# A nanobody against an Hpt domain protein: design review

Target, an Hpt domain protein from Rhodobacterales: MIDWTQVNTLRDEIGRESFDEIIEIFIEEVEQVIDRLRSDPDPETLGDDLHFLKGSALNLGFSEFSDQCQIGESASSKGAAADVDVEGILASYENSKALFMAELPEALNA

Starting nanobody (VHH), 120 residues: EVQLVESGGGLVQAGGSLRLSCAASGFTGDPLGTDWYRQAPGKQRVVVASITKSGSINYSNSVKGRFTISRDNAKNTVYLQMNSLKPEDTAVYYCAAFDIDRDGLLLPYWGQGTQVTVSS

Predicted complex (target, then binder):
């Protein structure tokens, strides 16, 4: 489920005319971090990457993904980065992105 | 430290022109987007022009055809060329840039504003 209240707050700050394009660019920047996790998650940087993804998730209203990033960040900070469920985190991201893109046109018209 | 500094405001007669500049420093790359806002006396701040990192441009209907937004990446500066100015264009003009911070948050950064006064 997407937190559209958070997304609408962001849209009000950016302006309706620019929002779609800025969000597309924002997601492209987030995808660079996601691609790192997909290809070669590094235990030494995983905590920092999950911290970044947690913040990005809050802006996009990806509440479940944000929670998963928080769990992984916390585990990494305790020296348990190898125990982080990276594939589960990535699956949550993909589901959230798909739902966001499917609902975005209707959410913006509300 | 991220900073935006507006310049180029002033007093101009109706029908005249001004060019505003928004000089940016402290961004690690190009911001995702830059907007010009204006706030007339007693009114809410509204967007008048926008340009994204990809180069997409939008204008409010009240300025379309009279104002032109542009970007010079070498100087890290966004411009607003204002032609055919009218007294209703009188306002404080602000630039705002949107960028991702180290915590992954997409945040606005604002300049201090520059006054534009159009006399009849």
């Amino acid at each position: 489920m997407i937190d559209w209240t958070q997304v609408n707050t962001l849209r009000d700050e950016i302006g309706r005319e620019s929002f779609d394009e800025i969000i597309e660019i924002f997601i492209e920047e987030v995808e660079q971090v996601i691609d790192r996790l997909r290809s070669d998650p590094d235990p030494e940087t995983l905590g920092d990457d999950l911290h970044f993804l947690k913040g990005s998730a809050l802006n996009l209203g990806f509440s479940e993904f944000s929670d998963q990033c928080q769990i992984g960040e916390s585990a990494s900070s305790k020296g348990a980065a190898a125990d982080v469920d990276v594939e589960g985190i990535l699956a949550s991201y993909e589901n959230s992105k798909a739902l966001f893109m499917a609902e975005l046109p209707e959410a913006l018209n509300a | 430290e991220v900073q935006l500094v507006e310049s180029g405001g002033g007093l101009v007669q109706a029908g005249g022109s001004l060019r505003l500049s928004c000089a940016a420093s402290g961004f690690t790359g190009d911001p995702l987007g830059t907007d010009w806002y204006r706030q007339a006396p007693g009114k809410q701040r509204v967007v008048v022009a926008s340009i994204t990192k990809s180069g997409s441009i939008n204008y409010s209907n009240s300025v379309k055809g009279r104002f032109t937004i542009s970007r010079d990446n070498a100087k890290n500066t966004v411009y607003l060329q204002m032609n055919s100015l009218k007294p209703e264009d009188t306002a404080v003009y602000y630039c705002a840039a949107f960028d991702i911070d180290r915590d992954g948050l997409l945040l606005p950064y604002w300049g201090q504003g520059t006054q534009v006064t159009v006399s009849s």

The site is mostly helical. Target residues L10, I14, I22, I25, F26 and F52 provide a hydrophobic surface, accompanied by the acidic E13, E17, E21 and E29, the polar S18, H51, S56 and N59, and the small G55. The starting binder reaches this site with all three CDR loops.

Numbering is sequential along each chain and follows no antibody scheme. All structures and effects on binding described here are computed predictions, not laboratory measurements. Each design is built on the running best, initially the starting nanobody, and compared with it.

## CDR3 and the flanks of CDR2

With N58R and I100D both present, the binder's hold on the target is predicted to loosen greatly. In the running best, binder N58 lies against target E17 and hydrogen bonds to its backbone, while binder I100 packs against target F26, E29 and F52.

The variant cannot be placed reliably, so its contacts are unknown. An aspartate among aromatic rings and beside a glutamate is plausibly costly, but neither change is isolated. Both are dropped.

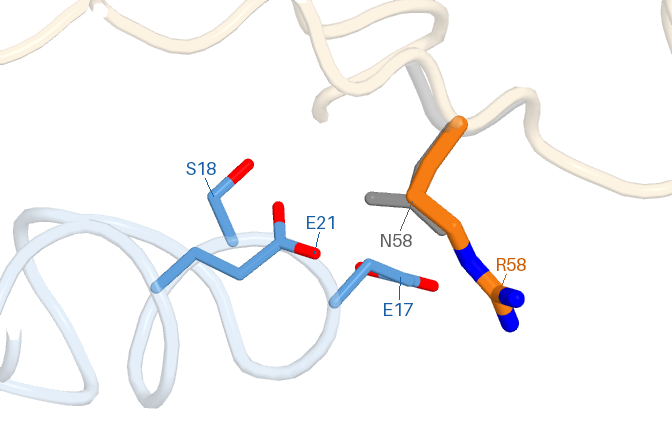
N58R near target E17, S18 and E21, with the variant laid onto the earlier pose and, as in all close-ups, the old side chain gray, the new one orange and target residues blue. Dashes in these pictures mark polar contacts in a single prediction; the description keeps to bonds found in a majority of the models.

Relative to the running best, G104H greatly weakens the modelled association. Binder G104 uses its backbone to hydrogen bond with target S56, including a direct link between the main chains. With histidine, no dependable binding arrangement emerges. This close approach probably needs glycine's small size or backbone freedom, and G104 stays.

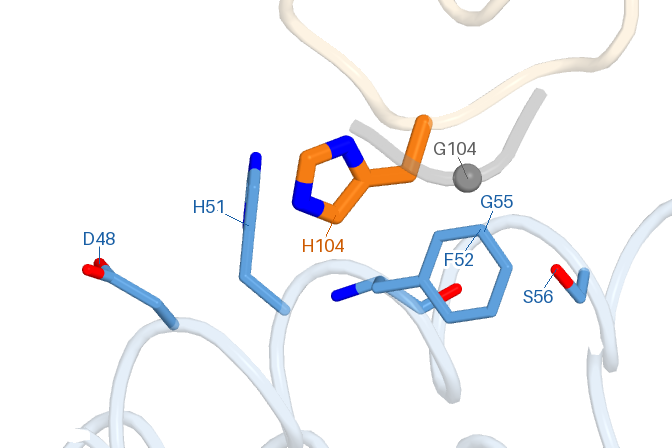
G104H with target D48, H51, F52, G55 and S56.

L105H leaves predicted affinity about as it is. Leucine and histidine both rest on target G55, which suggests that this contact does not depend on an aliphatic side chain. The change is not adopted.

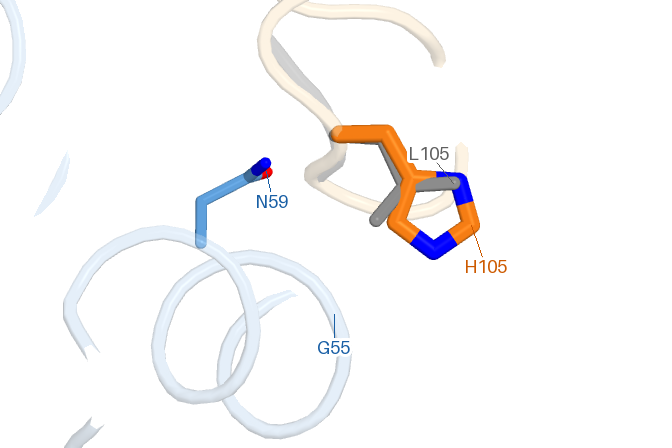
L105H with target G55 and N59.

The next design carries S50P, and computed binding is diminished by it. Binder S50 hydrogen bonds to target S18, whereas proline has no hydroxyl and makes no lasting contact. Binder Y37 picks up a bond to S18, and binder L32 trades target I22 for E29. The new contacts apparently do not compensate, or proline may strain the backbone. S50 stays.

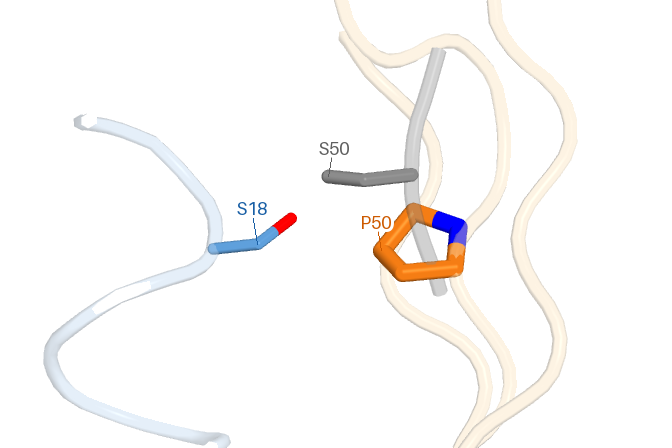
S50P with target S18.

## CDR1 and CDR2 around target I25

Checked in silico, G33W looks like a downgrade. Binder G33 only grazes target I22, while tryptophan packs against I22 and I25. However, binder L32 again exchanges target I22 for E29, and binder D103 loses its packing on target H51. The large ring seems to win its contacts by unsettling existing ones, and it is not kept.

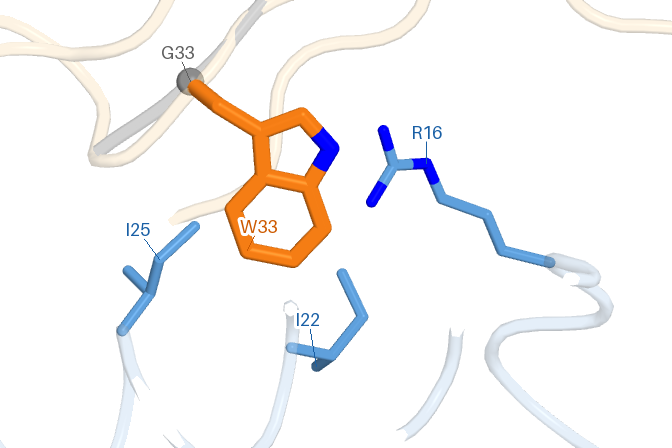
G33W with target R16, I22 and I25, the old binder laid onto the new pose.

In the S54Y variant, predicted recognition of the target improves over the running best. Binder S54 hardly reaches target I25. Tyrosine lies against I25 and hydrogen bonds to target E29, and binder L106 gains contact with target I22.

A ring tipped with a hydroxyl suits a place where hydrophobic and acidic residues meet, which probably explains the gain. This design becomes the running best.

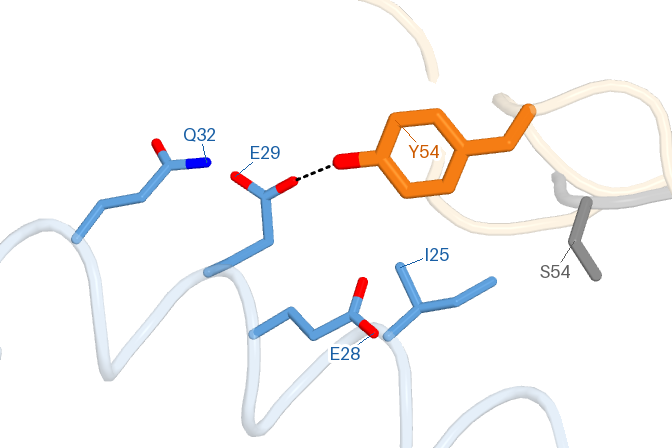
S54Y with target I25, E28, E29 and Q32.

## The hydrophobic side chains of CDR3

With L105H added to the design carrying Y54, the binder's hold is expected to stay about the same. Either side chain again sits on target G55, consistent with a tolerant position. Leucine is retained.

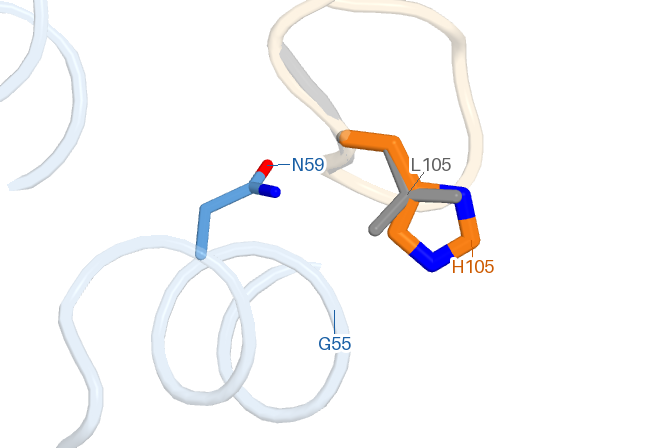
L105H in the Y54 background, with target G55 and N59.

Compared with the running best, I100M weakens the predicted association. Methionine touches the same target residues as isoleucine: F26, E29 and F52. Binder L32, Y37 and S50 even gain contacts with target E29, S18 and E21, respectively, so the contacts do not explain the loss. The more flexible methionine may cost more to fix in place. It is not kept.

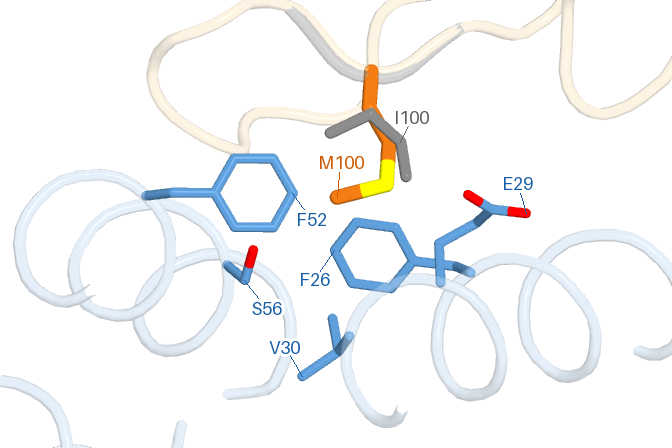
I100M with target F26, E29, V30, F52 and S56.

F98I leaves computed affinity essentially unchanged. Binder F98 packs against target I14 and I22 in the running best, and the smaller isoleucine keeps only I14. Hydrogen bonds also disappear between binder D35 and target S18, binder Y37 and the target I14 backbone, and binder Y54 and target E29. Why these losses cost so little is unclear. The running best stands.

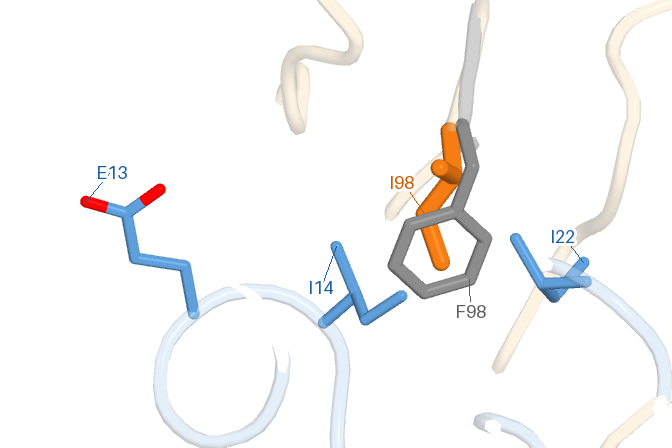
F98I with target E13, I14 and I22.

## The target helix from S18 to F26

Here T52F and F98I are examined together, and modelled binding is enhanced. Binder T52 contacts target E21 and I25, and phenylalanine extends that coverage to S18 and I22. Binder I98 now reaches both target I14 and I22, as F98 does, while binder N58 loses a hydrogen bond to target E21.

Since F98I alone is neutral, the broad ring at position 52 is the likely source of the gain, although the two may cooperate. Both changes enter the running best.

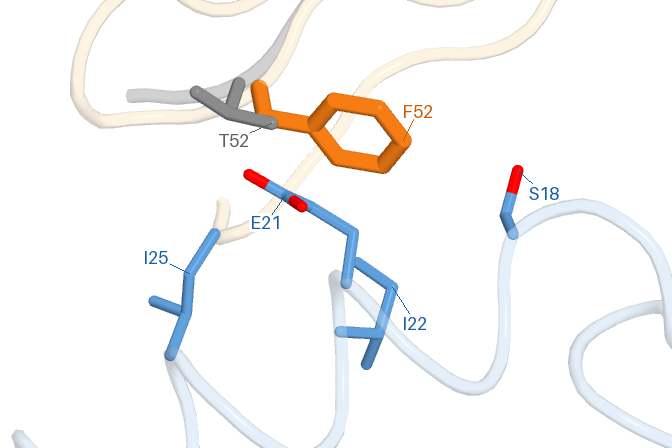
T52F with target S18, E21, I22 and I25.

In the computed comparison, binder F52S looks like a step down. Serine offers a hydrogen bond to target E21 but gives up the ring's packing across S18, E21, I22 and I25. This supports the inference that covering the helix matters more here than a polar link. Phenylalanine stays.

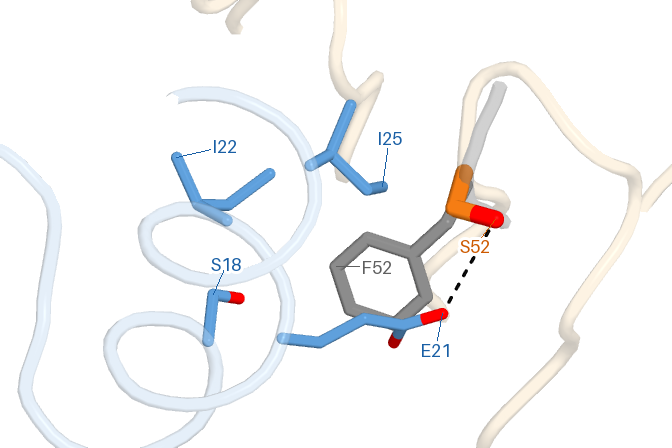
Binder F52S with target S18, E21, I22 and I25.

In the L32I variant, predicted recognition is about equal to that of the running best. Both isomers sit against target I22, I25 and F26, so this hydrophobic patch seems indifferent to where the side chain branches. L32 is retained.

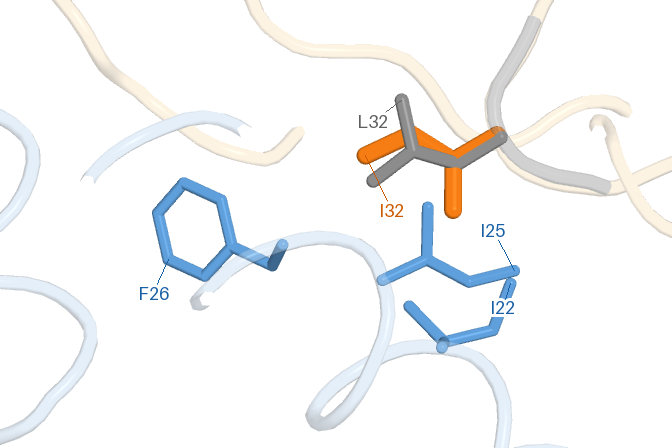
L32I with target I22, I25 and F26.

When the binder carries F52Y and D103I, its hold is expected to loosen. Tyrosine preserves the ring's contacts and adds a hydrogen bond to target S18. Isoleucine still touches target H51 but cannot make aspartate's hydrogen bond to it.

Losing that bond is a plausible cause, though the added hydroxyl could also carry a cost. The design does not separate the two, and both are dropped.

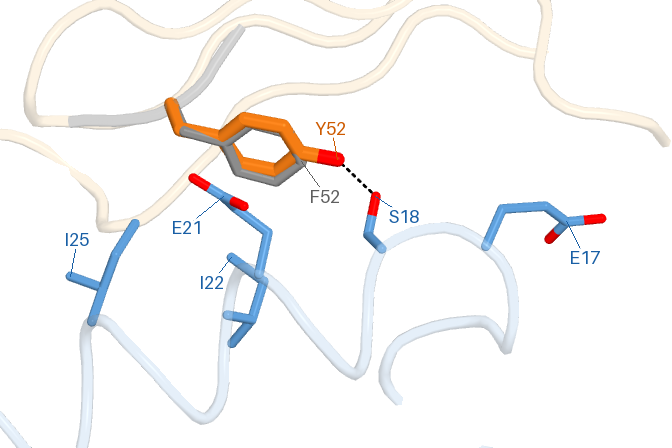
Binder F52Y with target E17, S18, E21, I22 and I25.

Relative to the running best, binder S56D does little to alter the modelled association. Serine hydrogen bonds to target E21, whereas aspartate rests against it and brings two negative charges close together. Solvent may screen the repulsion. The change is not adopted.

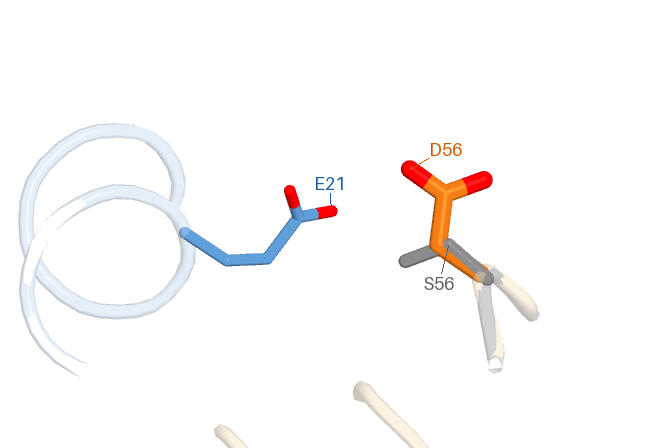
Binder S56D with target E21.

Binder S56R leaves predicted affinity about where it is. Arginine replaces the hydrogen bond with packing and a salt bridge to target E21. Because opposite charges fare alike, this position probably contributes little through electrostatics, however attractive the salt bridge looks. Serine stays.

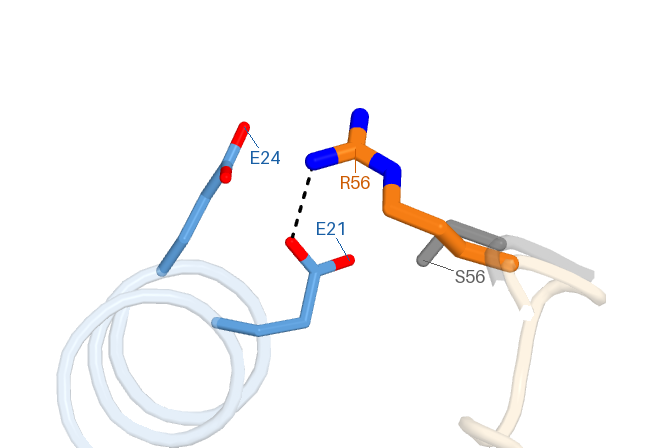
Binder S56R with target E21 and E24.

## CDR3 around target F26, H51 and F52

This design introduces I100L, and predicted binding is enhanced by it. Leucine contacts target F26, E29 and F52, just as isoleucine does, but the loop's other contacts shift. Binder G104 gains a backbone hydrogen bond to target N59 and loses one to target S56, while keeping the main-chain link. Binder L106 gains packing on target N59 and loses it on I22.

With methionine worse among the same neighbours, shape seems to matter beyond hydrophobicity, and leucine's branching may seat the loop better. This design becomes the running best.

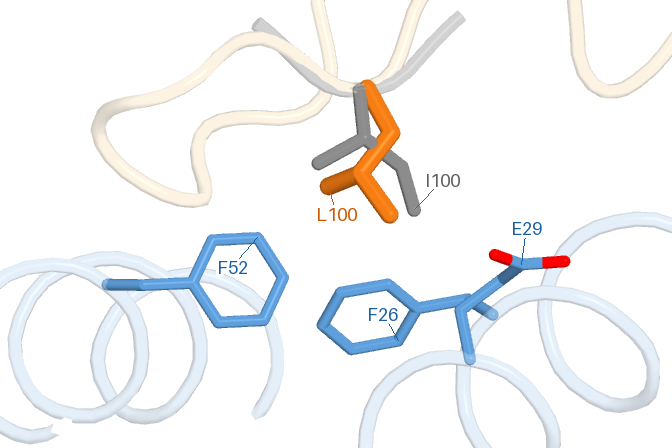
I100L with target F26, E29 and F52.

Checked computationally, R102K looks like a wash. Arginine and lysine both merely brush target H51 and F52, and the charge is conserved, so the interface probably sees little difference. R102 stays.

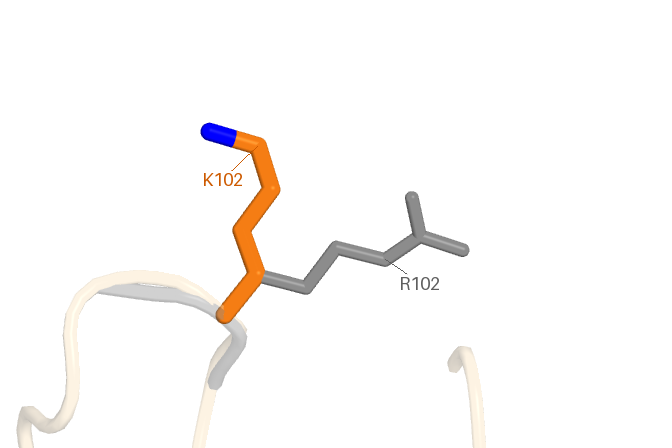
R102K, with no target residue close enough to be drawn.

## The whole interface

The best design overall carries T52F, S54Y, F98I and I100L, and it is predicted to bind far better than the start, with a confidently modelled interface.

Its sequence: EVQLVESGGGLVQAGGSLRLSCAASGFTGDPLGTDWYRQAPGKQRVVVASIFKYGSINYSNSVKGRFTISRDNAKNTVYLQMNSLKPEDTAVYYCAAIDLDRDGLLLPYWGQGTQVTVSS

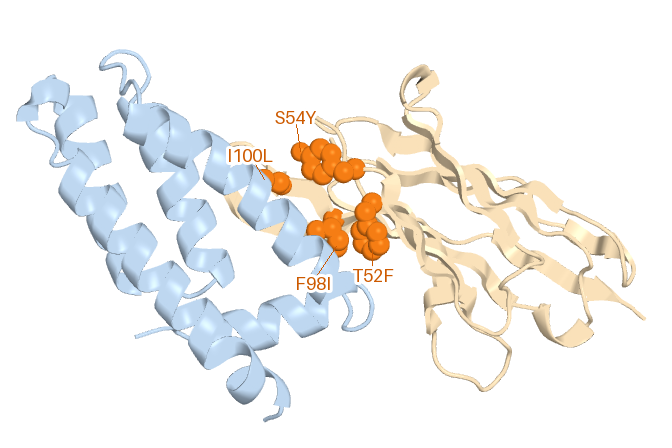
The final complex, with the target pale blue, the binder pale orange and side chains that differ from the start as orange spheres.

The predictions favor aromatic CDR2 side chains along the target helix bearing I22 and I25: phenylalanine at binder position 52 for broad coverage, and tyrosine at 54 to reach both target I25 and E29. At binder position 100, facing target F26 and F52, they prefer leucine to isoleucine and isoleucine to methionine. They also favor glycine at 104, whose backbone bonds to target S56 and N59.

Binder position 32 accepts leucine or isoleucine, and 98 appears to accept phenylalanine or isoleucine. The best design also keeps binder D35 on target S18, K53 on target E29, D103 on target H51 and L106 on target L10, F26 and N59, although none of these is varied alone. The changes tried at binder positions 56, 102 and 105 make little predicted difference.

The predictions disfavor bulk at binder positions 33 and 104, proline at 50 and a small polar residue at 52. They also disfavor N58R with I100D, and F52Y with D103I, each judged only as a pair.